# Antibody Fv designs against the Acidiferrobacter transcriptional antiterminator Rof

Target sequence: MDDTYRPIPCAVQDRYERAIITGQPLSLDWSSGDLRLNDRVRILDLETAQGAEYVRFADRHGRIHRVRLDHVRLHDDP

Starting Fv, with VH and VL each numbered sequentially: VH: EVQLVESGGGLVQPGGSLRLSCAASGFTLSSYVMSWVRQAPGKGLEWVSLIFDEEHKFYADSVKGRFIISRDNSKNTLYLQMNSLRAEDTAVYYCARYPLRKGMDVWGQGTTVTVSS VL: DIQLTQSPSFLSASVGDRVTITCRASQGIFTRLAWYQQKPGKAPKLLIYGASKLQSGVPSRFSGSGSGTEFKLTISSLQPEDFATYYCQQKAQRGTWTFGQGTRLEIK

Computed backbone of the complex, before any changes:
């Protein structure tokens, strides 16, 4: 499997940054092991490390997740 | 060439009002978050205000209720309405373009506001 | 509000020196930190964003590091045009932004 990070569009990165600043929750899908998860989350940070980009977010129970940006799907809900 | 030019600074008495303008060229102002930052004489930088759009405006505590940020997209111009001015509002005021994934990447030259009796 | 404290507030150095400026945040801010350079009578200029990413057009002798509460700006070999005041700035989660008090770098 190709695990090479592929950057996401700047416009999508801007959506995360707006959410960090406004505090507006976003609906995300992500994977943890074999599980596919979704929640309305509070975005905490975008981070670059080891040639990849990660999003940090808190789920509805307050747990902090750190997921590579290309493994996260942001819903296009208004 | 991307450029920001502030105007409207001047001398004003305490309690007075002043409106600053920031004209943008080389980019569409409504496509960016825009910010005001000030610097009192001999002092450091202080963030003042920021606008995403008409529904999302933010202010430093020191100016809340006195300053109003706005923009006119048809003129590609950012404004700062400053009311109830105080001596501590004396500063050079900069406008800046703020791509959120980065930082304030384009700044104007600044316009000077002096609040003195 | 998150306070940023820079050290030192003032630094005298010679051309060719390696210079490090520290910024400390009063609480963790992940990597949400930028560095700006300001020369007298001029507007600030963005140098570093995301704690360590170099802005386009900024010389590679500038570098940034750190996360959480402690961050550093390093100039690997000081040039005459680097004498300026440097500010750190944090990008808060809830629509607040603060600058450090600044570090003035002068030629020895």
């Amino acid at each position: 499997m190709d695990d090479t990070y592929r950057p996401i569009p700047c416009a999508v990165q801007d959506r995360y940054e707006r959410a960090i600043i406004t505090g507006q929750p976003l609906s995300l899908d992500w994977s943890s092991g074999d599980l596919r998860l979704n929640d309305r989350v509070r975005i905490l940070d975008l981070e670059t490390a080891q040639g990849a980009e990660y999003v940090r977010f808190a789920d509805r129970h307050g747990r902090i997740h750190r997921v590579r940006l290309d493994h996260v799907r942001l819903h296009d809900d208004p | 060439e991307v450029q920001l030019v502030e105007s409207g600074g001047g001398l004003v008495q305490p309690g007075g009002s002043l409106r600053l303008s920031c004209a943008a060229s080389g980019f569409t102002l409504s496509s960016y978050v825009m910010s005001w930052v000030r610097q009192a004489p001999g002092k450091g930088l202080e963030w003042v205000s920021l606008i995403f759009d008409e529904e999302h405006k933010f202010y430093a505590d020191s100016v809340k209720g006195r300053f109003i940020i706005s923009r006119d997209n048809s003129k590609n111009t950012l404004y700062l309405q400053m009311n109830s001015l105080r001596a501590e509002d004396t500063a050079v005021y900069y406008c800046a373009r703020y791509p959120l994934r980065k930082g304030m990447d384009v700044w104007g030259q600044g316009t000077t506001v002096t609040v003195s009796s | 509000d998150i306070q940023l404290t820079q050290s030192p507030s003032f630094l005298s150095a010679s051309v060719g020196d390696r210079v490090t400026i520290t910024c400390r945040a009063s609480q963790g801010i992940f990597t949400r930190l930028a560095w700006y350079q300001q020369k007298p009578g001029k507007a600030p200029k963005l140098l570093i964003y995301g704690a360590s990413k170099l802005q386009s057009g900024v010389p590679s002798r500038f570098s940034g590091s750190g996360s959480g509460t402690e961050f550093k700006l390093t100039i690997s070999s000081l040039q005459p045009e680097d004498f300026a005041t440097y500010y750190c700035q944090q990008k808060a989660q809830r629509g607040t932004w603060t600058f450090g008090q600044g570090t003035r770098l002068e030629i020895k």

The structures and binding effects described here were all computed, not measured.

## 1. VH L100W

VH L100W, in CDR-H3, ranked worse than the starting design, which remained the template. The leucine had packed against E17 and I21 on the target's helix. With tryptophan there was no reliable binding pose, so the large indole ring may have been too bulky for this spot.

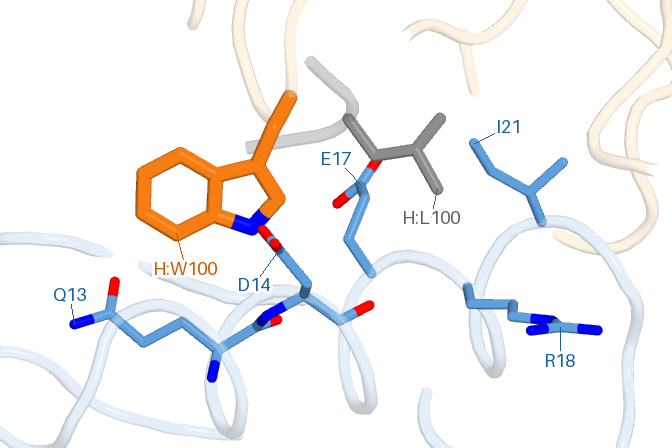
VH L100W beside target Q13, D14, E17, R18 and I21, with the old side chain in gray, the new one in orange and target residues in blue. Each close-up shows one of several predicted models, with close polar atoms joined by dashes; the text counts only contacts that most of the models share.

## 2. VL F30A

The CDR-L1 mutation VL F30A was predicted to diminish binding and was dropped. The phenylalanine had lain against target strand residues L44, D45 and R56. The alanine design could not be placed with confidence, which suggests that the ring's broad nonpolar surface helped anchor the Fv.

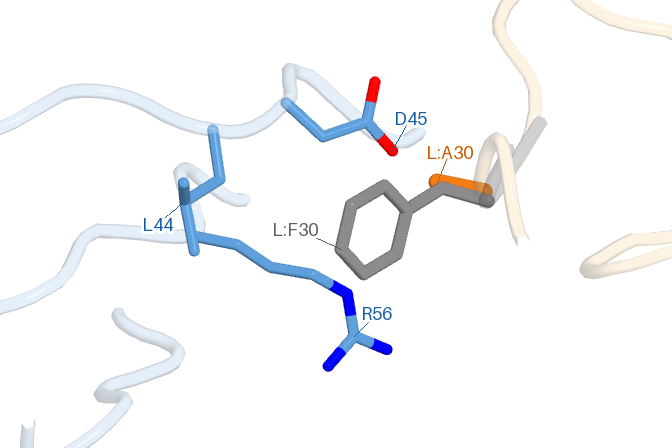
VL F30A, overlaid on the template's pose, with target L44, D45 and R56.

## 3. VH F52Y, VH R101K and VL R32N

With VH F52Y, VH R101K and VL R32N, the modelled interaction got weaker, and the template stayed. VH F52 (CDR-H2) had packed on target R18 and I21, and VH R101 (CDR-H3) on C10. VL R32 (CDR-L1) had formed salt bridges with target E17 and D45, which neutral asparagine cannot do. That loss is a plausible cause, but the new pose was uncertain and the mutations' effects could not be separated.

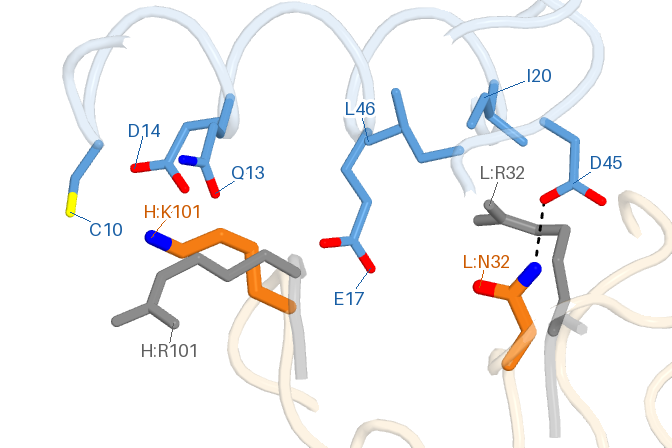
VH R101K and VL R32N near target C10, Q13, D14, E17, I20, D45 and L46.

## 4. VH R101Y

VH R101Y came out behind in the prediction and was not kept. The arginine had rested on target C10, and the tyrosine design found no dependable pose. With acidic target D14 and E17 nearby, a flexible, positive side chain probably suited the site better than a neutral ring.

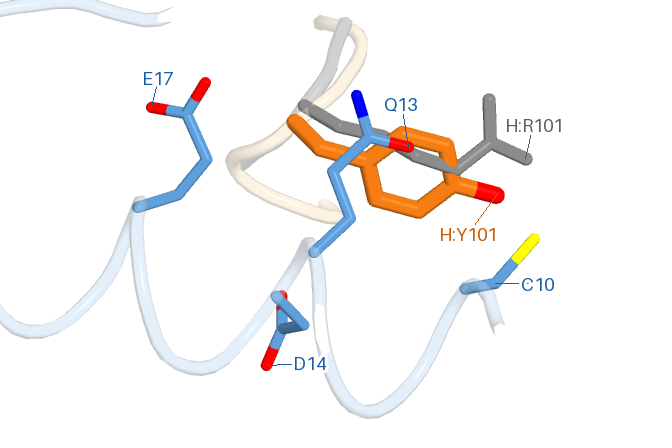
VH R101Y with target C10, Q13, D14 and E17.

## 5. VH F52W, VH F58Y and VL R94M

Combining VH F52W, VH F58Y and VL R94M gave a design that ranked worse and was set aside. VH F58 (CDR-H2) and VL R94 (CDR-L3) had only grazed the target around I21, whereas VH F52 had packed on R18 and I21. A larger ring there may have crowded the helix, though the model was too uncertain to show it.

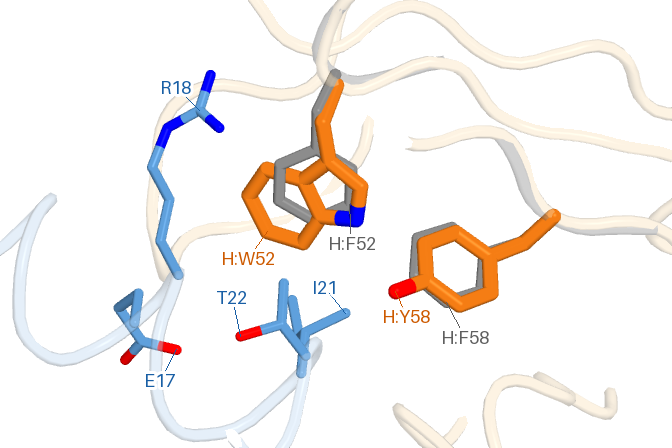
VH F52W and F58Y, superimposed on the template's pose, with target E17, R18, I21 and T22.

## 6. VH L100F, VL T31Y and VL A92L

VH L100F, VL T31Y and VL A92L together weakened the modelled interaction, leaving the template unchanged. VL T31 (CDR-L1) had brushed target D45 and L46, and VL A92 (CDR-L3) had made no stable contact. Every mutation added bulk, and no convincing pose emerged. As in design 1, an aromatic at VH 100 may have fitted poorly against target E17 and I21.

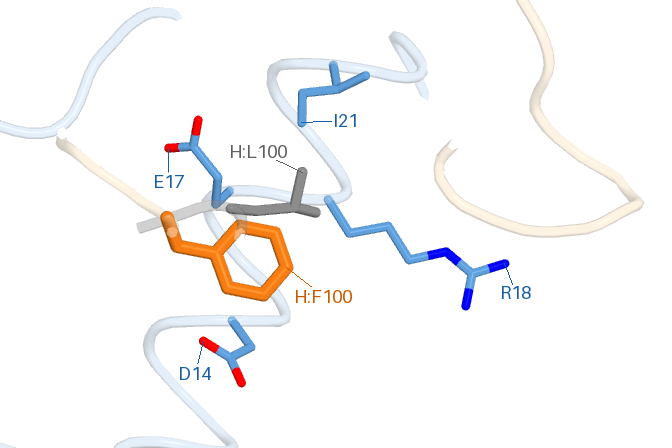
VH L100F next to target D14, E17, R18 and I21.

## 7. VL R32S, R94K and G95K

The VL mutations R32S, R94K and G95K were predicted to diminish binding and were discarded. No trustworthy pose remained. Serine could not replace the salt bridges from VL R32 to target E17 and D45. VL G95 (CDR-L3) had made a main-chain hydrogen bond with target I21, and a side chain there may have disturbed that close approach.

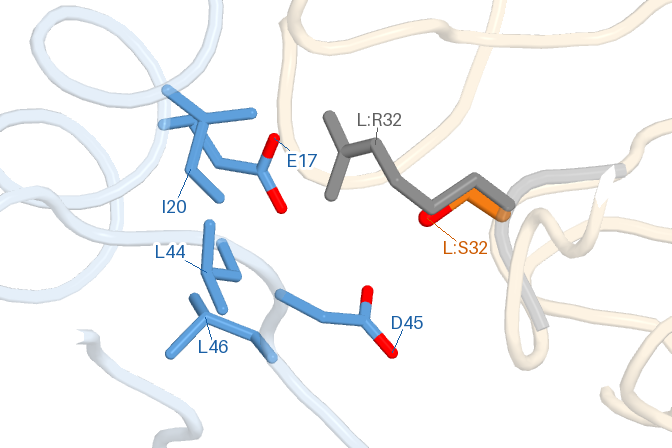
VL R32S, laid onto the template's pose, with target E17, I20, L44, D45 and L46.

## 8. VH F52L, VL Q93T and VL R94E

The design carrying VH F52L, VL Q93T and VL R94E ranked far better and became the template. The smaller VH L52 still packed on target R18 and I21. VL T93 gave up the glutamine's hydrogen bond to target R42, while VL E94 settled against T22 and G23, where the helix ends. The arginine it replaced had only skimmed I20 and I21.

Elsewhere, VH H56 gained packing on target T22, VH Y98 hydrogen-bonded to E17 and VH R101 packed on E17, while VL W97 lost its contact with I21. The Fv seems to have reseated along the helix, but no single mutation can take the credit.

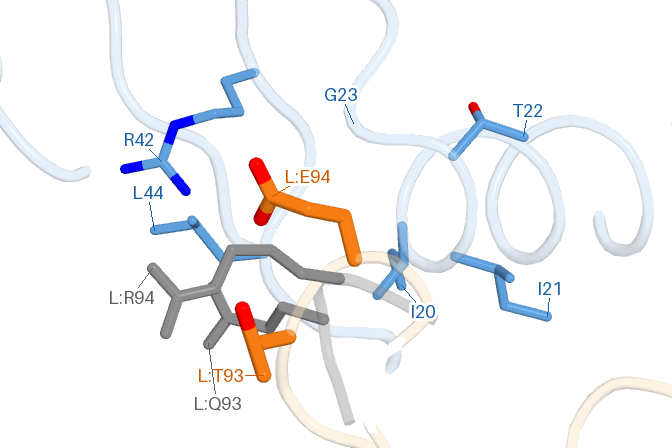
VL R94E and Q93T with target I20, I21, T22, G23, R42 and L44.

## 9. VH R101K, VL F30L and VL R32S

VH R101K, VL F30L and VL R32S came out far behind in the prediction, so design 8 stayed the template. There, VH R101 had hydrogen-bonded to target Q13, formed a salt bridge with D14 and packed on Q13, E17 and L46. Altering it along with both CDR-L1 anchors left no well-defined pose, probably because the hold on helix and strands was loosened at once.

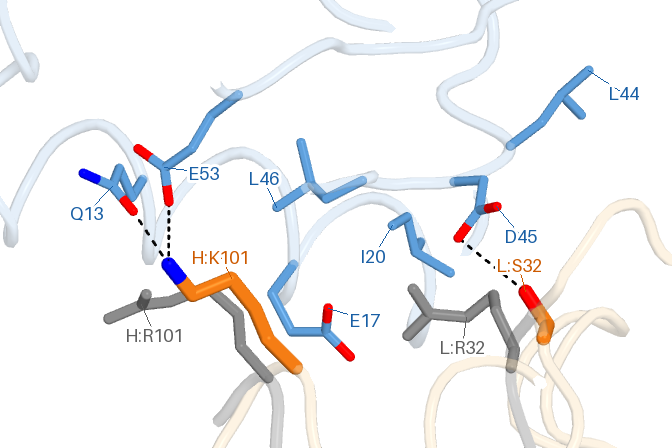
VH R101K and VL R32S among target Q13, E17, I20, L44, D45, L46 and E53.

## 10. VL K53S

VL K53S, in CDR-L2, was predicted to boost binding and was carried into the template. The lysine had hydrogen-bonded to target T48, while the serine made no lasting contact. VL F30 gained packing on target I64, and VL E94 traded packing on T22 for a main-chain hydrogen bond with I20. The shorter side chain may have let VL settle more favorably, an indirect effect at most.

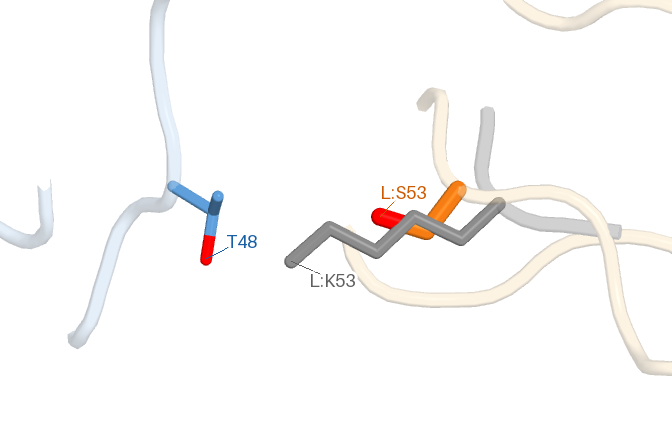
VL K53S and target T48.

## 11. VL A92P

With VL A92P the modelled interaction got weaker, and design 10 remained the template. Unlike the alanine, the proline lightly touched target I20 and I21. VL K91 gained a salt bridge with target E17 and VH L100 packed on I21, but VH Y98 lost its hydrogen bond to E17 and VH L100 left D14. VH L52 swapped packing on target R18 for a backbone hydrogen bond. Proline's rigid backbone may have shifted CDR-L3, and the Fv with it, into a poorer fit.

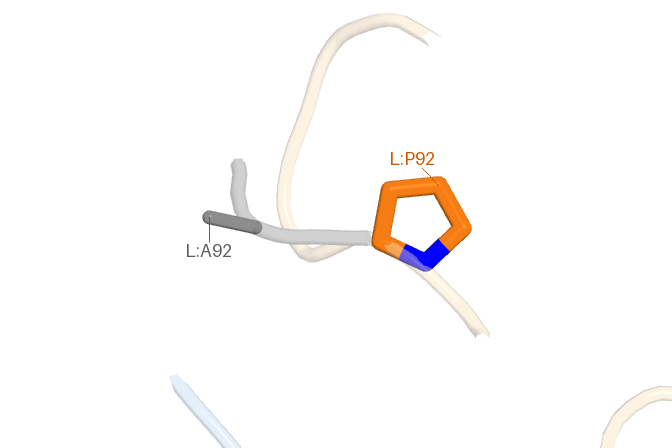
VL A92P, with no target residue near enough to be drawn.

## 12. VH F58A, VH R101Y and VL T93K

A design with VH F58A, VH R101Y and VL T93K ranked far worse and was not adopted. Its placement on the target was unresolved. VH F58 and VL T93 had made only glancing contacts, so the likeliest cause was losing the bonds from VH R101 to target Q13 and D14, consistent with design 4.

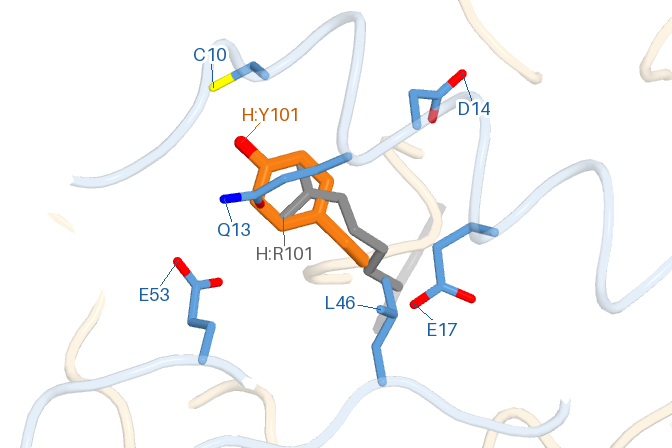
VH R101Y amid target C10, Q13, D14, E17, L46 and E53.

## 13. VH K57I, VH F58Y and VL A92P

VH K57I, VH F58Y and VL A92P fell behind the template in the prediction and were dropped. Neither residue at VH 57 (CDR-H2) engaged the target steadily, while VH Y58 packed on I21 more firmly than the phenylalanine had. Much of the rearrangement in design 11 recurred, pointing to the shared proline, and VH R101 also lost its salt bridge with target D14.

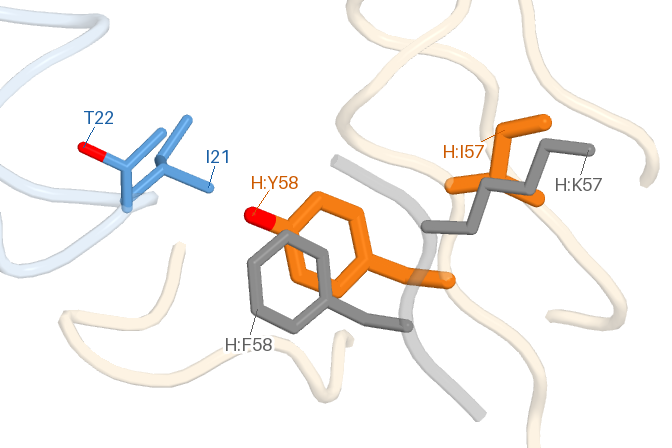
VH F58Y and K57I with target I21 and T22.

## 14. VH F58H, VH R101K and VL T93I

Predicted binding diminished with VH F58H, VH R101K and VL T93I, and the template was retained. VH H58 stayed marginal, VL I93 gained packing on target R42 and L44, and VH L52 lost I21. VH K101 kept the arginine's hydrogen bond to target Q13 and its packing, but not the salt bridge with D14. Arginine's wider guanidinium group may be needed to reach both partners.

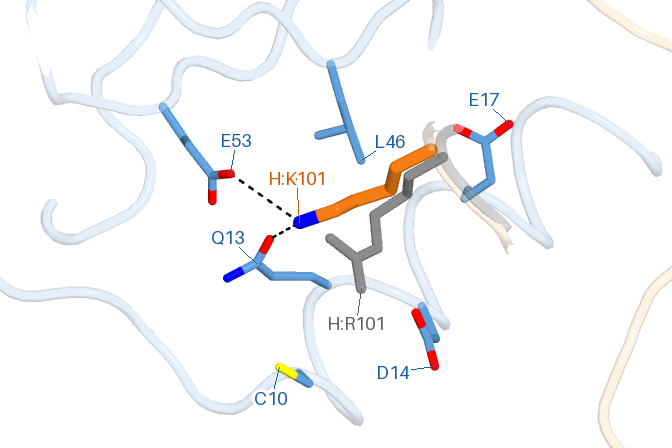
VH R101K facing target C10, Q13, D14, E17, L46 and E53.

## 15. VH D53Y, VL T93D and VL E94P

The modelled interaction became much weaker with VH D53Y, VL T93D and VL E94P, so none was kept. In CDR-H2, the tyrosine merely packed on target R18, where VH D53 had formed a salt bridge. VL D93 made no steady contact. VL P94, which lacks a backbone NH, lost the glutamate's main-chain hydrogen bonds with target I20 and I21. Both polar losses probably contributed.

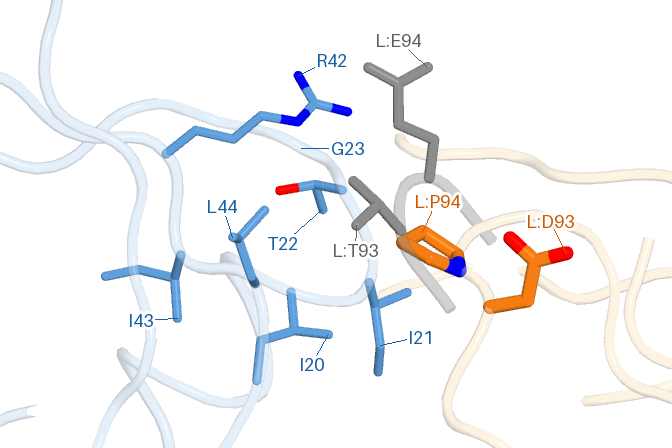
VL E94P and T93D with target I20, I21, T22, G23, R42, I43 and L44.

## 16. VH Y98H, L100H and R101N

The CDR-H3 mutations VH Y98H, L100H and R101N ranked far worse, and the template stood. VH H98 lost the tyrosine's hydrogen bond to target E17. VH H100 kept the leucine's packing on target D14, E17 and R18 and added a hydrogen bond to D14. VH N101 held only the bond to target Q13. The shorter residues at VH 98 and 101 apparently gave up more than VH H100 added.

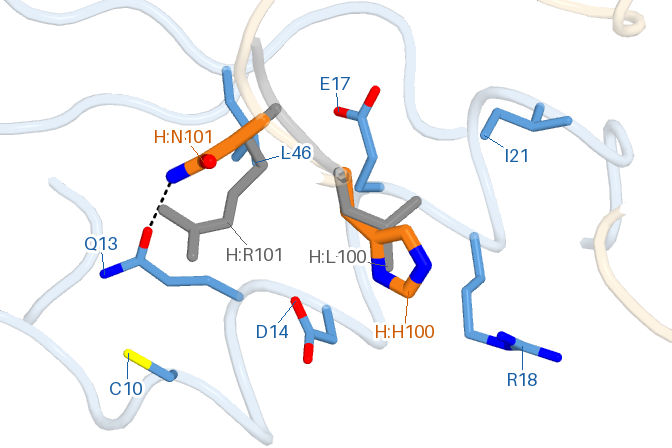
VH L100H and R101N alongside target C10, Q13, D14, E17, R18, I21 and L46.

## 17. VH L100D, VH R101T and VL E94N

VH L100D, VH R101T and VL E94N were predicted to diminish binding sharply and were rejected. No credible pose was found. The CDR-H3 mutations put a negative charge where leucine had packed on target D14 and E17 and removed the neighboring positive one, so repulsion is a reasonable guess.

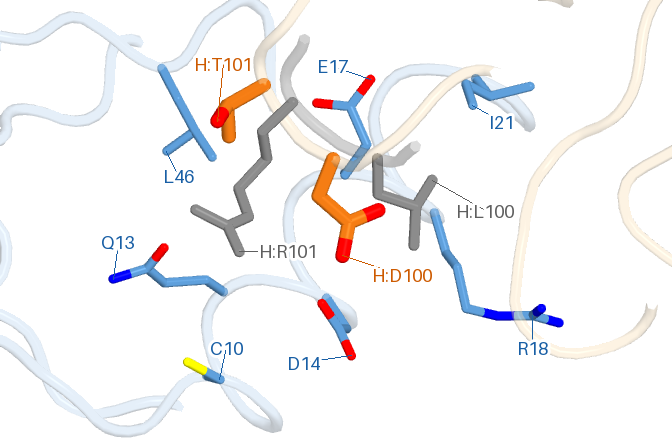
VH R101T and L100D near target C10, Q13, D14, E17, R18, I21 and L46.

## 18. VH L100E, VH R101H and VL E94I

With VH L100E, VH R101H and VL E94I, the design came out far behind in the prediction and did not replace the template. Its pose was again uncertain. Glutamate likely faced the same acidic patch, and mostly neutral histidine would be a poor substitute for arginine's salt bridge to target D14. The part played by VL E94I could not be isolated.

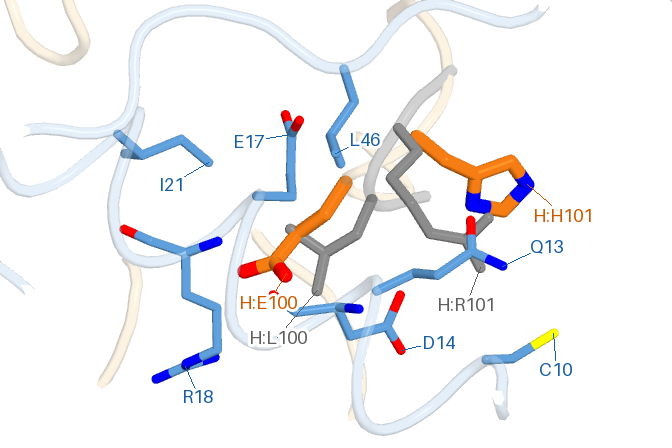
VH R101H and L100E, overlaid on the template's pose, with target C10, Q13, D14, E17, R18, I21 and L46.

## The best design

Design 10 was the best overall, carrying VH F52L and VL K53S, Q93T and R94E. It ranked far better than the start, with moderate confidence in its predicted interface.

Final sequence: VH: EVQLVESGGGLVQPGGSLRLSCAASGFTLSSYVMSWVRQAPGKGLEWVSLILDEEHKFYADSVKGRFIISRDNSKNTLYLQMNSLRAEDTAVYYCARYPLRKGMDVWGQGTTVTVSS VL: DIQLTQSPSFLSASVGDRVTITCRASQGIFTRLAWYQQKPGKAPKLLIYGASSLQSGVPSRFSGSGSGTEFKLTISSLQPEDFATYYCQQKATEGTWTFGQGTRLEIK

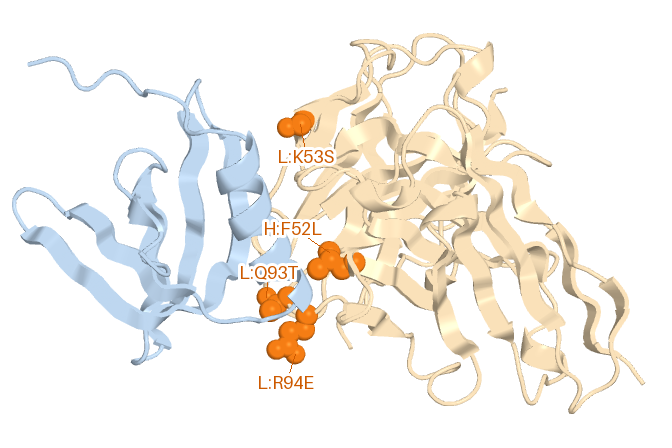
The whole final complex, with the target in pale blue, the Fv in pale orange and side chains that differ from the start as orange spheres.

## What the target wants from a binder

The predictions favored positive and hydrogen-bonding side chains against the target's acidic residues: arginine at VH 101 for Q13 and D14, tyrosine at VH 98 for E17, and arginine at VL 32 for E17 and D45. Aspartate at VH 53 complemented target R18. Of these positions, only VH 101 was tested alone.

For packing, they favored leucine at VH 100 against the helix and phenylalanine at VL 30 against the strands. The best design also had leucine at VH 52 on target R18 and I21, VH H56 on T22, and VL T31 hydrogen-bonded to D45. At the helix end, the backbone of VL E94 and G95 bonded to target I20 and I21. Serine was preferred to lysine at VL 53, even without the contact to target T48.

The predictions argued against tryptophan at VH 100, tyrosine at VH 101, alanine at VL 30 and proline at VL 92. On the weaker evidence of combined mutations, they also disfavored acidic residues at VH 100, larger rings at VH 52, proline at VL 94 and replacing either key arginine.